Researcher: At the heart of this site is a helix lysine that meets both antibody chains. The target is a polyketide cyclase/dehydrase/lipid transport protein from Actinomycetes, and the binder is an antibody Fv.

Target sequence: MPRPYASGVIAAPADTVWAQLRAFNDLPSWHPALSHSELVEGVDGQVGAVRRLTMASGGDPFDEKLITLDDTVRTFTYTFTGANPFGVRRYLSTVRVSPITDTGETFVEWWAEYDADASQEEELNTTFADGVFGTGIKELREKLA

Starting binder: VH: QVQLQESGPGLVKPSETLSLTCTVSGFSLFEVFFHWVRQAPGKGLEWLGVILITGRSYYNTPFTSRLTISVDTSKNQFSLKLSSVTAADTAVYYCARGPAIGMPHWGQGTLVTVSS VL: EIVLTQSPDFQSVTPKEKVTITCRASQSIYGDLHWYQQKPDQSPKLLIKHASTLQSGIPSRFSGSGSGTDFTLTINSLEAEDAATYYCQQDFSRPWTFGQGTKLEIK

The two are predicted to dock like this:
Amino acid sequence: MPRPYASGVIAAPADTVWAQLRAFNDLPSWHPALSHSELVEGVDGQVGAVRRLTMASGGDPFDEKLITLDDTVRTFTYTFTGANPFGVRRYLSTVRVSPITDTGETFVEWWAEYDADASQEEELNTTFADGVFGTGIKELREKLA
Amino acid sequence: QVQLQESGPGLVKPSETLSLTCTVSGFSLFEVFFHWVRQAPGKGLEWLGVILITGRSYYNTPFTSRLTISVDTSKNQFSLKLSSVTAADTAVYYCARGPAIGMPHWGQGTLVTVSS
Amino acid sequence: EIVLTQSPDFQSVTPKEKVTITCRASQSIYGDLHWYQQKPDQSPKLLIKHASTLQSGIPSRFSGSGSGTDFTLTINSLEAEDAATYYCQQDFSRPWTFGQGTKLEIK
Repeated sequence: MPRPYASGVIAAPADTVWAQLRAFNDLPSWHPALSHSELVEGVDGQVGAVRRLTMASGGDPFDEKLITLDDTVRTFTYTFTGANPFGVRRYLSTVRVSPITDTGETFVEWWAEYDADASQEEELNTTFADGVFGTGIKELREKLA
Repeated sequence: QVQLQESGPGLVKPSETLSLTCTVSGFSLFEVFFHWVRQAPGKGLEWLGVILITGRSYYNTPFTSRLTISVDTSKNQFSLKLSSVTAADTAVYYCARGPAIGMPHWGQGTLVTVSS
Repeated sequence: EIVLTQSPDFQSVTPKEKVTITCRASQSIYGDLHWYQQKPDQSPKLLIKHASTLQSGIPSRFSGSGSGTDFTLTINSLEAEDAATYYCQQDFSRPWTFGQGTKLEIK
């Protein structure tokens, strides 16, 4: 099963980083690949919330649903609820935020599992790891540092 | 396939504004960073700045007072304006495009000479 | 600002030998270091991203390693077409910066 993954260190307290990430509908304020997000179901930051996203590069909007959110371990998961610009199935993505107690900085991890044709996996893994997760973590670092 | 092409005058007089346009073709979902990089004759690469497709720009420190990068998504173009040029601004100017991680796509470069 | 210092500035190299180029960052950039090749009168070409990931279409004789402050580009059995100037570049923190370059010549 493909498992694209990215991680990084952010020079900010874990609660500050988590507060930004758990604001599920606020993704475009820090992720450069998104231009718009609209909450179309549920309450932001609560399980069951659905955000409708528009890519900055254009294309049809797509929906992501918050599946789990645990403030105690600063972790959430989300999935696509319909068509998506990547053409993947059974997509589950996880964001995890951990304090680095020695320095007061924060370790962020972002990964996904998905199903797709085997011929597309290498490109999709790069797209998710670099284009979605790595890009997001790098720009979040710049925003919160 | 993503392609980039620089255009603009090859000769600019001292104290005037250097103005270049980069025309971009090819669709890319996550390559939303548009860079300008220059290279003085016989010298290394110098990053000038970047503009995101959403209009947010960031400039290298020496250029913050003279450089403007802009994007016009309806024309698939982004541009560079560098004011108050001197002979030290003579260089090959490249446009480049990528995600936040590296710059995989570059234009051919265009030489701009600053001379009386 | 993060300064990248490459070593050597210049190296005369023999075909089929192993060549090593280093890049040192003025502070930790973790793995946010990329390598470019530039041949005379050509645009730079991305070779390696994230310190060690080979860009699609780049020959396997190229490899990268390192993290933190010390990074290495290796050419395992140099070919004549590898004569070029090599640059490291970081995108850990704005402003993004290049190293000063390392020129490789045959002979």

How do they fit together?

Modeller: Every structure and binding outcome here is a computed prediction, with no measurement behind it. H: and L: mark the binder's heavy and light chains, target residues have no prefix, and numbering is sequential along each chain.

The lysine is K138. It forms salt bridges with L:D32 and L:D91, while H:A100 and H:I101 lie against it. Nearby, L:R94 pairs with E139 and E142. In CDR-H1, H:L29 and H:F30 cover a hydrophobic patch around M55 and F86.

Researcher: What happens with H:L29W, L:D91M, L:S93A and L:R94F together? Besides the contacts you describe, H:L29 has a backbone hydrogen bond to S57, and L:S93 grazes E142.

Modeller: The design is predicted to bind worse, so the starting binder remains the parent sequence. The tryptophan touches M55 and P85 but gives up F86 and S57. In CDR-L3, L:M91 keeps a backbone bond to K138, L:F94 rests on E142, and L:A93 has no lasting contact. Losing this loop's salt bridges is a plausible cause, though no mutation is isolated.

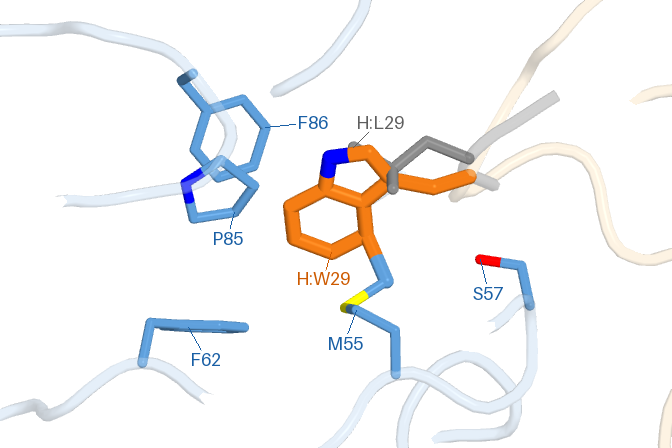
H:L29W is shown with M55, S57, F62, P85 and F86, with the old side chain gray, the new one orange and target residues blue. Each close-up shows one of several predicted models, with close polar atoms joined by dashes; a bond that most other predictions lack is treated as absent in the text.

Researcher: In CDR-L1, L:Y30 leans on V9, in a target strand. What does L:Y30F do?

Modeller: Predicted binding is unchanged, and the tyrosine stays. Phenylalanine touches V9 too, suggesting that the hydroxyl adds little.

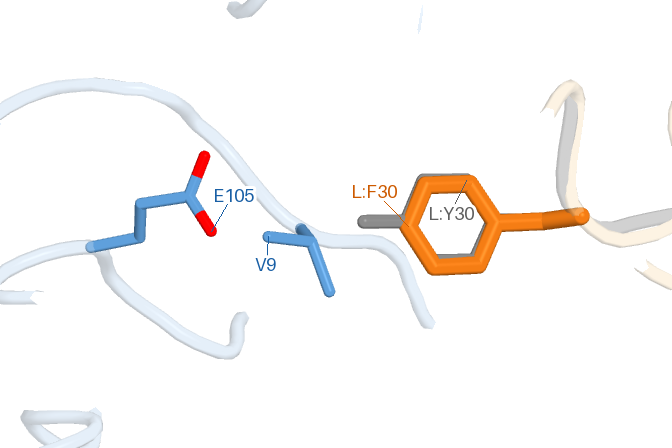
L:Y30F is shown beside V9 and E105.

Researcher: And L:Y30R, replacing that same ring against V9 with a positive side chain?

Modeller: Predicted binding is improved, and this becomes the parent sequence. Arginine keeps the V9 contact and makes a salt bridge with E105, which probably outweighs its closeness to the positive R141. Elsewhere, H:V32 picks up A33, H:F33 meets T135 and H:P99 meets D130.

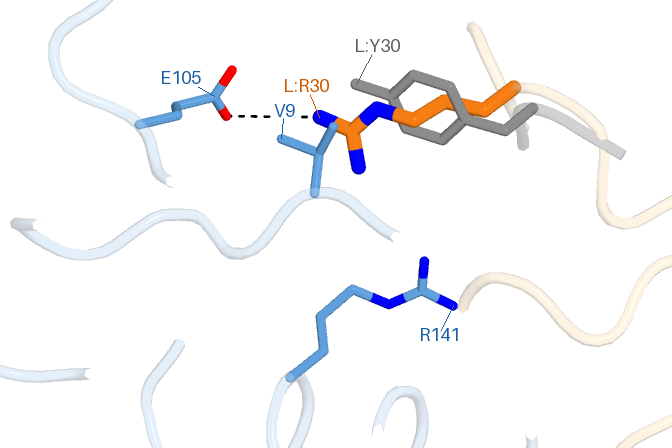
L:Y30R is shown with V9, E105 and R141.

Researcher: H:V32 in CDR-H1 now sits against the target loop residues P32 and A33. How does H:V32L fare?

Modeller: It is predicted to be harmful, so valine stays. Leucine touches only A33, and the backbone bond between H:L29 and S57 disappears. The longer side chain may nudge CDR-H1 out of position.

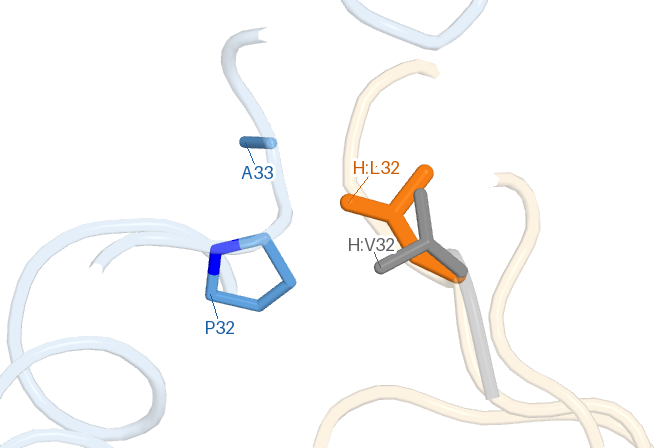
H:V32L is shown next to P32 and A33.

Researcher: Its neighbour H:E31 has no consistent contact with the target. What about H:E31Y?

Modeller: This design is predicted to bind better, and the mutation joins the parent sequence. The tyrosine lies against G131, although H:F33 loses T135 and H:I101 loses K138. Glycine leaves an open spot on a helix, which a flat ring may cover well. Removing a negative charge near D130 could also contribute.

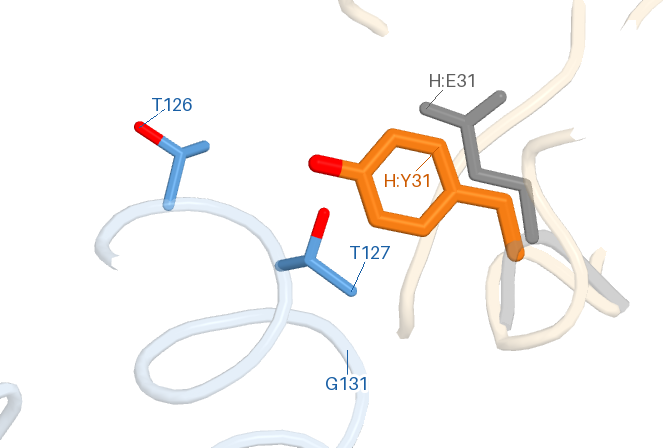
H:E31Y is shown with T126, T127 and G131.

Researcher: Consider H:T54W, H:P99K, L:R30I and L:S56N together. H:T54 brushes P32, H:P99 touches D130, and L:S56 hydrogen-bonds to E122. L:R30 pairs with E105, touches V9 and now also bonds to its backbone.

Modeller: Predicted binding is greatly reduced, and the parent sequence stands. The binder cannot be placed reliably, so there are no new contacts to interpret. Isoleucine cannot form the E105 salt bridge, and tryptophan might crowd the P32 loop, but any of these mutations could share the blame.

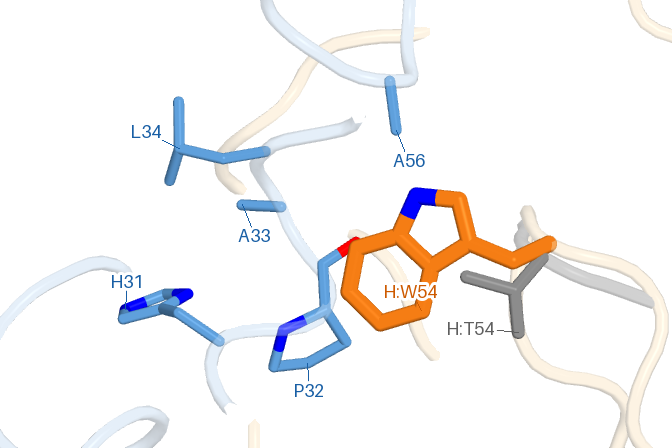
H:T54W, overlaid on the parent's pose, is shown with target residues H31, P32, A33, L34 and A56.

Researcher: L:W96 in CDR-L3 makes no lasting target contact. Does L:W96E matter?

Modeller: It is predicted to be harmless, but is not carried forward. H:F33 regains T135, while the glutamate finds no target partner either, which may be why such a big chemical change matters so little.

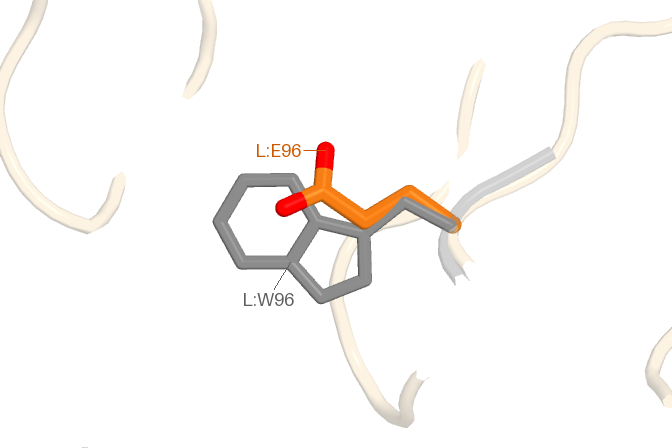
L:W96E is shown with no target residue near enough to draw.

Researcher: In the same loop, L:F92 rests against R141. What comes of L:F92Y?

Modeller: Predicted binding is about the same, so the parent sequence keeps phenylalanine. Tyrosine still lies on R141 and adds a backbone hydrogen bond to it. L:R30 loses its bond to V9 but also moves clear of R141's charge. These small shifts may cancel out.

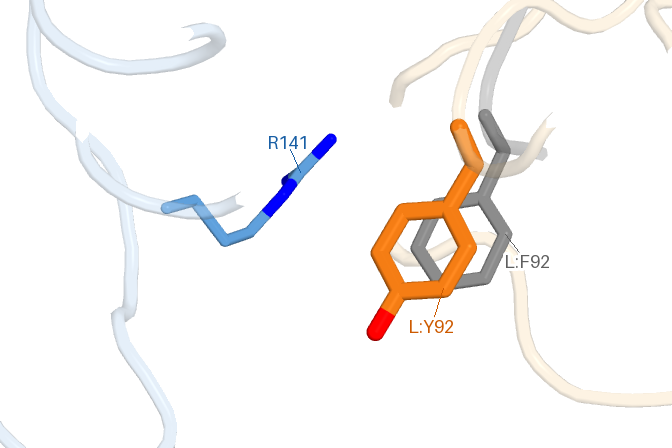
L:F92Y is shown beside R141.

Researcher: H:A100 in CDR-H3 nestles against T135 and K138, with backbone hydrogen bonds to both. How about H:A100D?

Modeller: Predicted binding is reduced, and alanine stays. Aspartate preserves those contacts but brings its negative charge close to E139. Repulsion is the likely cost, even with the positive K138 alongside.

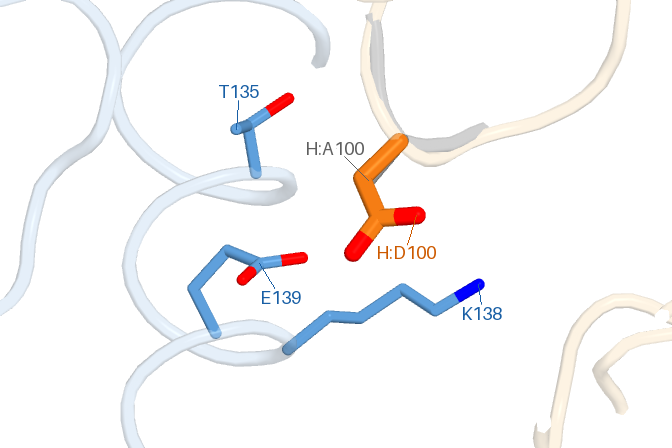
H:A100D is shown with T135, K138 and E139.

Researcher: H:F33 in CDR-H1 touches both P32 and E139. What is the prediction for H:F33R?

Modeller: It is predicted to bind far worse and is dropped. No dependable arrangement of the complex emerges, so contacts cannot explain the result. Arginine might seem a natural partner for E139, but perhaps this space needs a flat, nonpolar ring.

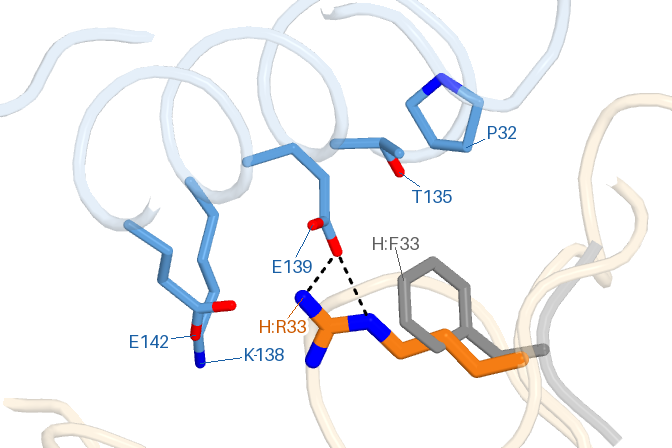
H:F33R is shown with P32, T135, K138, E139 and E142.

Researcher: H:F30 reaches into the hydrophobic patch, touching A33, M55, F86, G131 and V132. What does H:F30T do?

Modeller: It leaves predicted binding essentially unchanged, and phenylalanine is retained. Threonine lets go of A33 and M55, keeps F86, G131 and V132, and adds T127. H:L29 gains contact with F86, so the neighbour may partly make up for the missing ring.

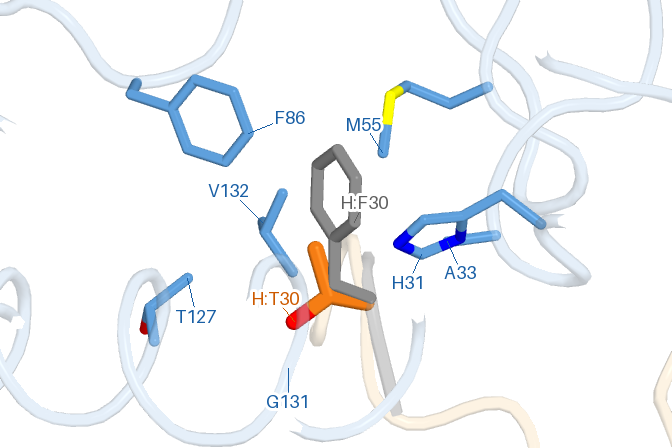
H:F30T is shown among target residues H31, A33, M55, F86, T127, G131 and V132.

Researcher: In CDR-H2, H:R56 only skims E139. And H:R56K?

Modeller: That swap is predicted to be harmless, though it is not adopted. Lysine has no persistent target contact, while H:F33 recovers T135 and H:I101 recovers K138. The position seems peripheral.

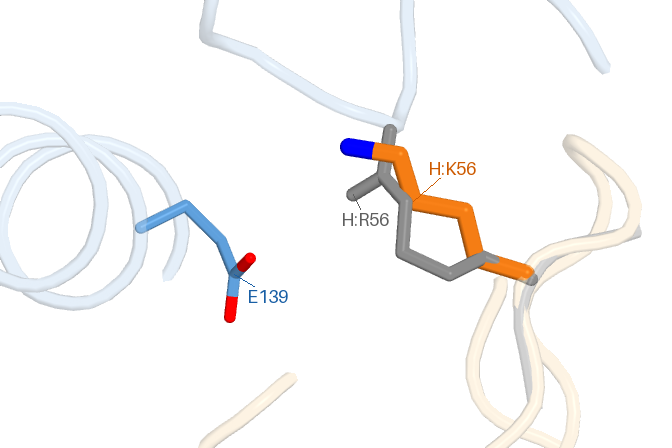
H:R56K is shown near E139.

Researcher: With H:Y31 now next door, H:V32 still touches P32 and A33. How does H:V32L do in this background?

Modeller: Again the design is predicted to bind worse, and valine remains. This time leucine keeps both contacts, yet the bond from H:L29 to S57 is still lost. That shared loss points to a displaced loop as a likelier cause than contact with P32.

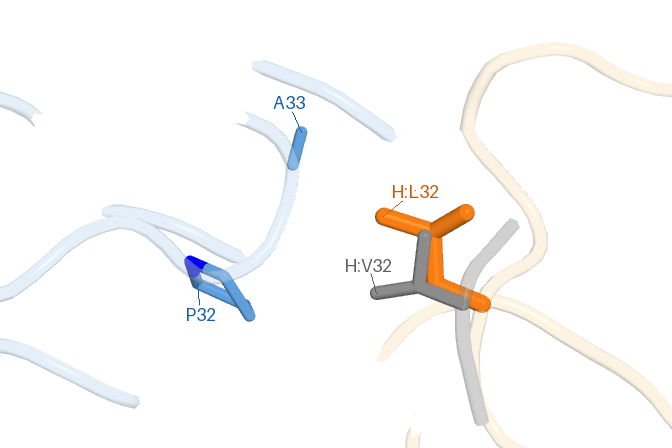
H:V32L is shown with P32 and A33.

Researcher: Take H:Y31S, H:F33I, H:P99E and L:R94N together. H:Y31 covers G131, H:F33 touches P32 and E139, H:P99 meets D130, and L:R94 pairs with E139 and E142.

Modeller: The combination is predicted to be very harmful, and none of it is kept. The binder's placement is too uncertain to read contacts from. Removing aromatic rings, giving up salt bridges and putting an acid near D130 could all hurt, but their effects cannot be separated.

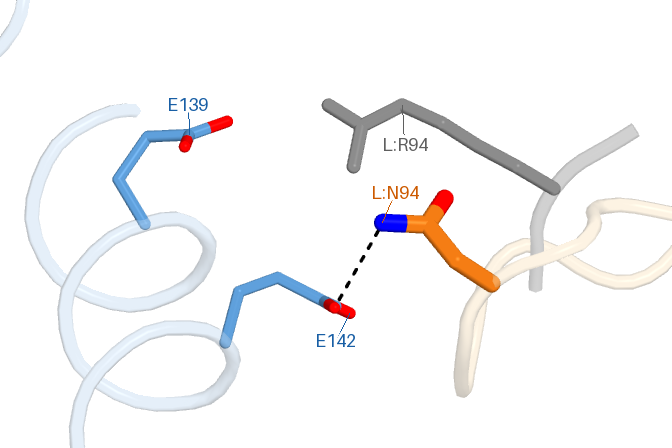
L:R94N is shown with E139 and E142.

Researcher: What about H:S57T, L:F92Y, L:S93K and L:P95R together? Of the old residues, only L:F92 has a stable contact, with R141.

Modeller: Predicted binding is improved, making this the parent sequence. L:Y92 stays on R141, and L:K93 and L:R94 both settle against E142. H:T57 and L:R95 have no regular partners. Meanwhile H:F33 loses E139, H:I101 loses D130, and L:R30 keeps its hydrogen bond to V9 but no longer lies against it.

Since L:F92Y alone makes no predicted difference, extra positive charge near E142 is a reasonable guess. However, the lysine shows no salt bridge, and no single mutation can take the credit.

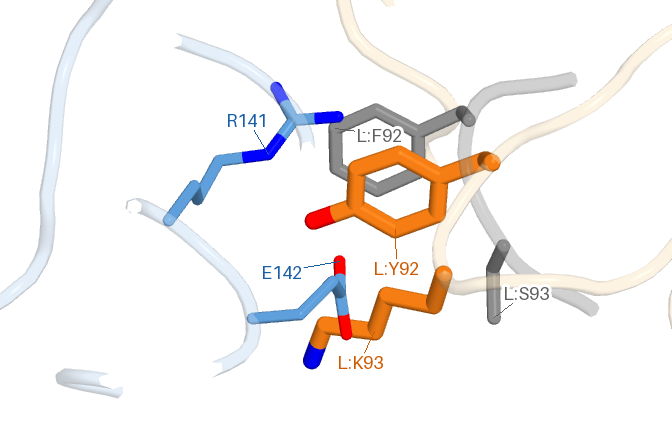
L:F92Y and L:S93K are shown with R141 and E142.

Researcher: Which design is best overall?

Modeller: That one, carrying H:E31Y, H:S57T, L:Y30R, L:F92Y, L:S93K and L:P95R. It is predicted to bind far better than the starting binder, and its interface is modelled with confidence.

Final binder: VH: QVQLQESGPGLVKPSETLSLTCTVSGFSLFYVFFHWVRQAPGKGLEWLGVILITGRTYYNTPFTSRLTISVDTSKNQFSLKLSSVTAADTAVYYCARGPAIGMPHWGQGTLVTVSS VL: EIVLTQSPDFQSVTPKEKVTITCRASQSIRGDLHWYQQKPDQSPKLLIKHASTLQSGIPSRFSGSGSGTDFTLTINSLEAEDAATYYCQQDYKRRWTFGQGTKLEIK

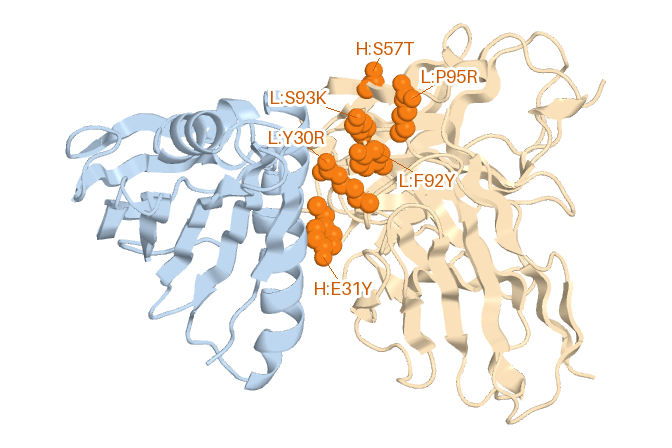
The whole final complex is shown with the target pale blue, the binder pale orange and side chains that differ from the start as orange spheres.

Researcher: So what does this target want from a binder?

Modeller: On the light chain, the predictions favor matched charges. L:D32 and L:D91 hold K138, L:K49 pairs with D130, and L:R94 pairs with E139, though none is varied alone. The clearest case is arginine at L:30, which reaches E105. Either phenylalanine or tyrosine serves at L:92, and lysine at L:93 may suit E142.

On the heavy chain, they favor a close, mostly nonpolar fit: H:L29 on M55 and F86, tyrosine at H:31 over G131, valine at H:32 and alanine at H:100. H:30 accepts threonine as well as phenylalanine. Phenylalanine remains the safer choice at H:33, even though its contacts fade in the final model.

They argue against leucine at H:32, arginine at H:33, aspartate at H:100 beside E139, and combinations that strip away the light chain's salt bridges.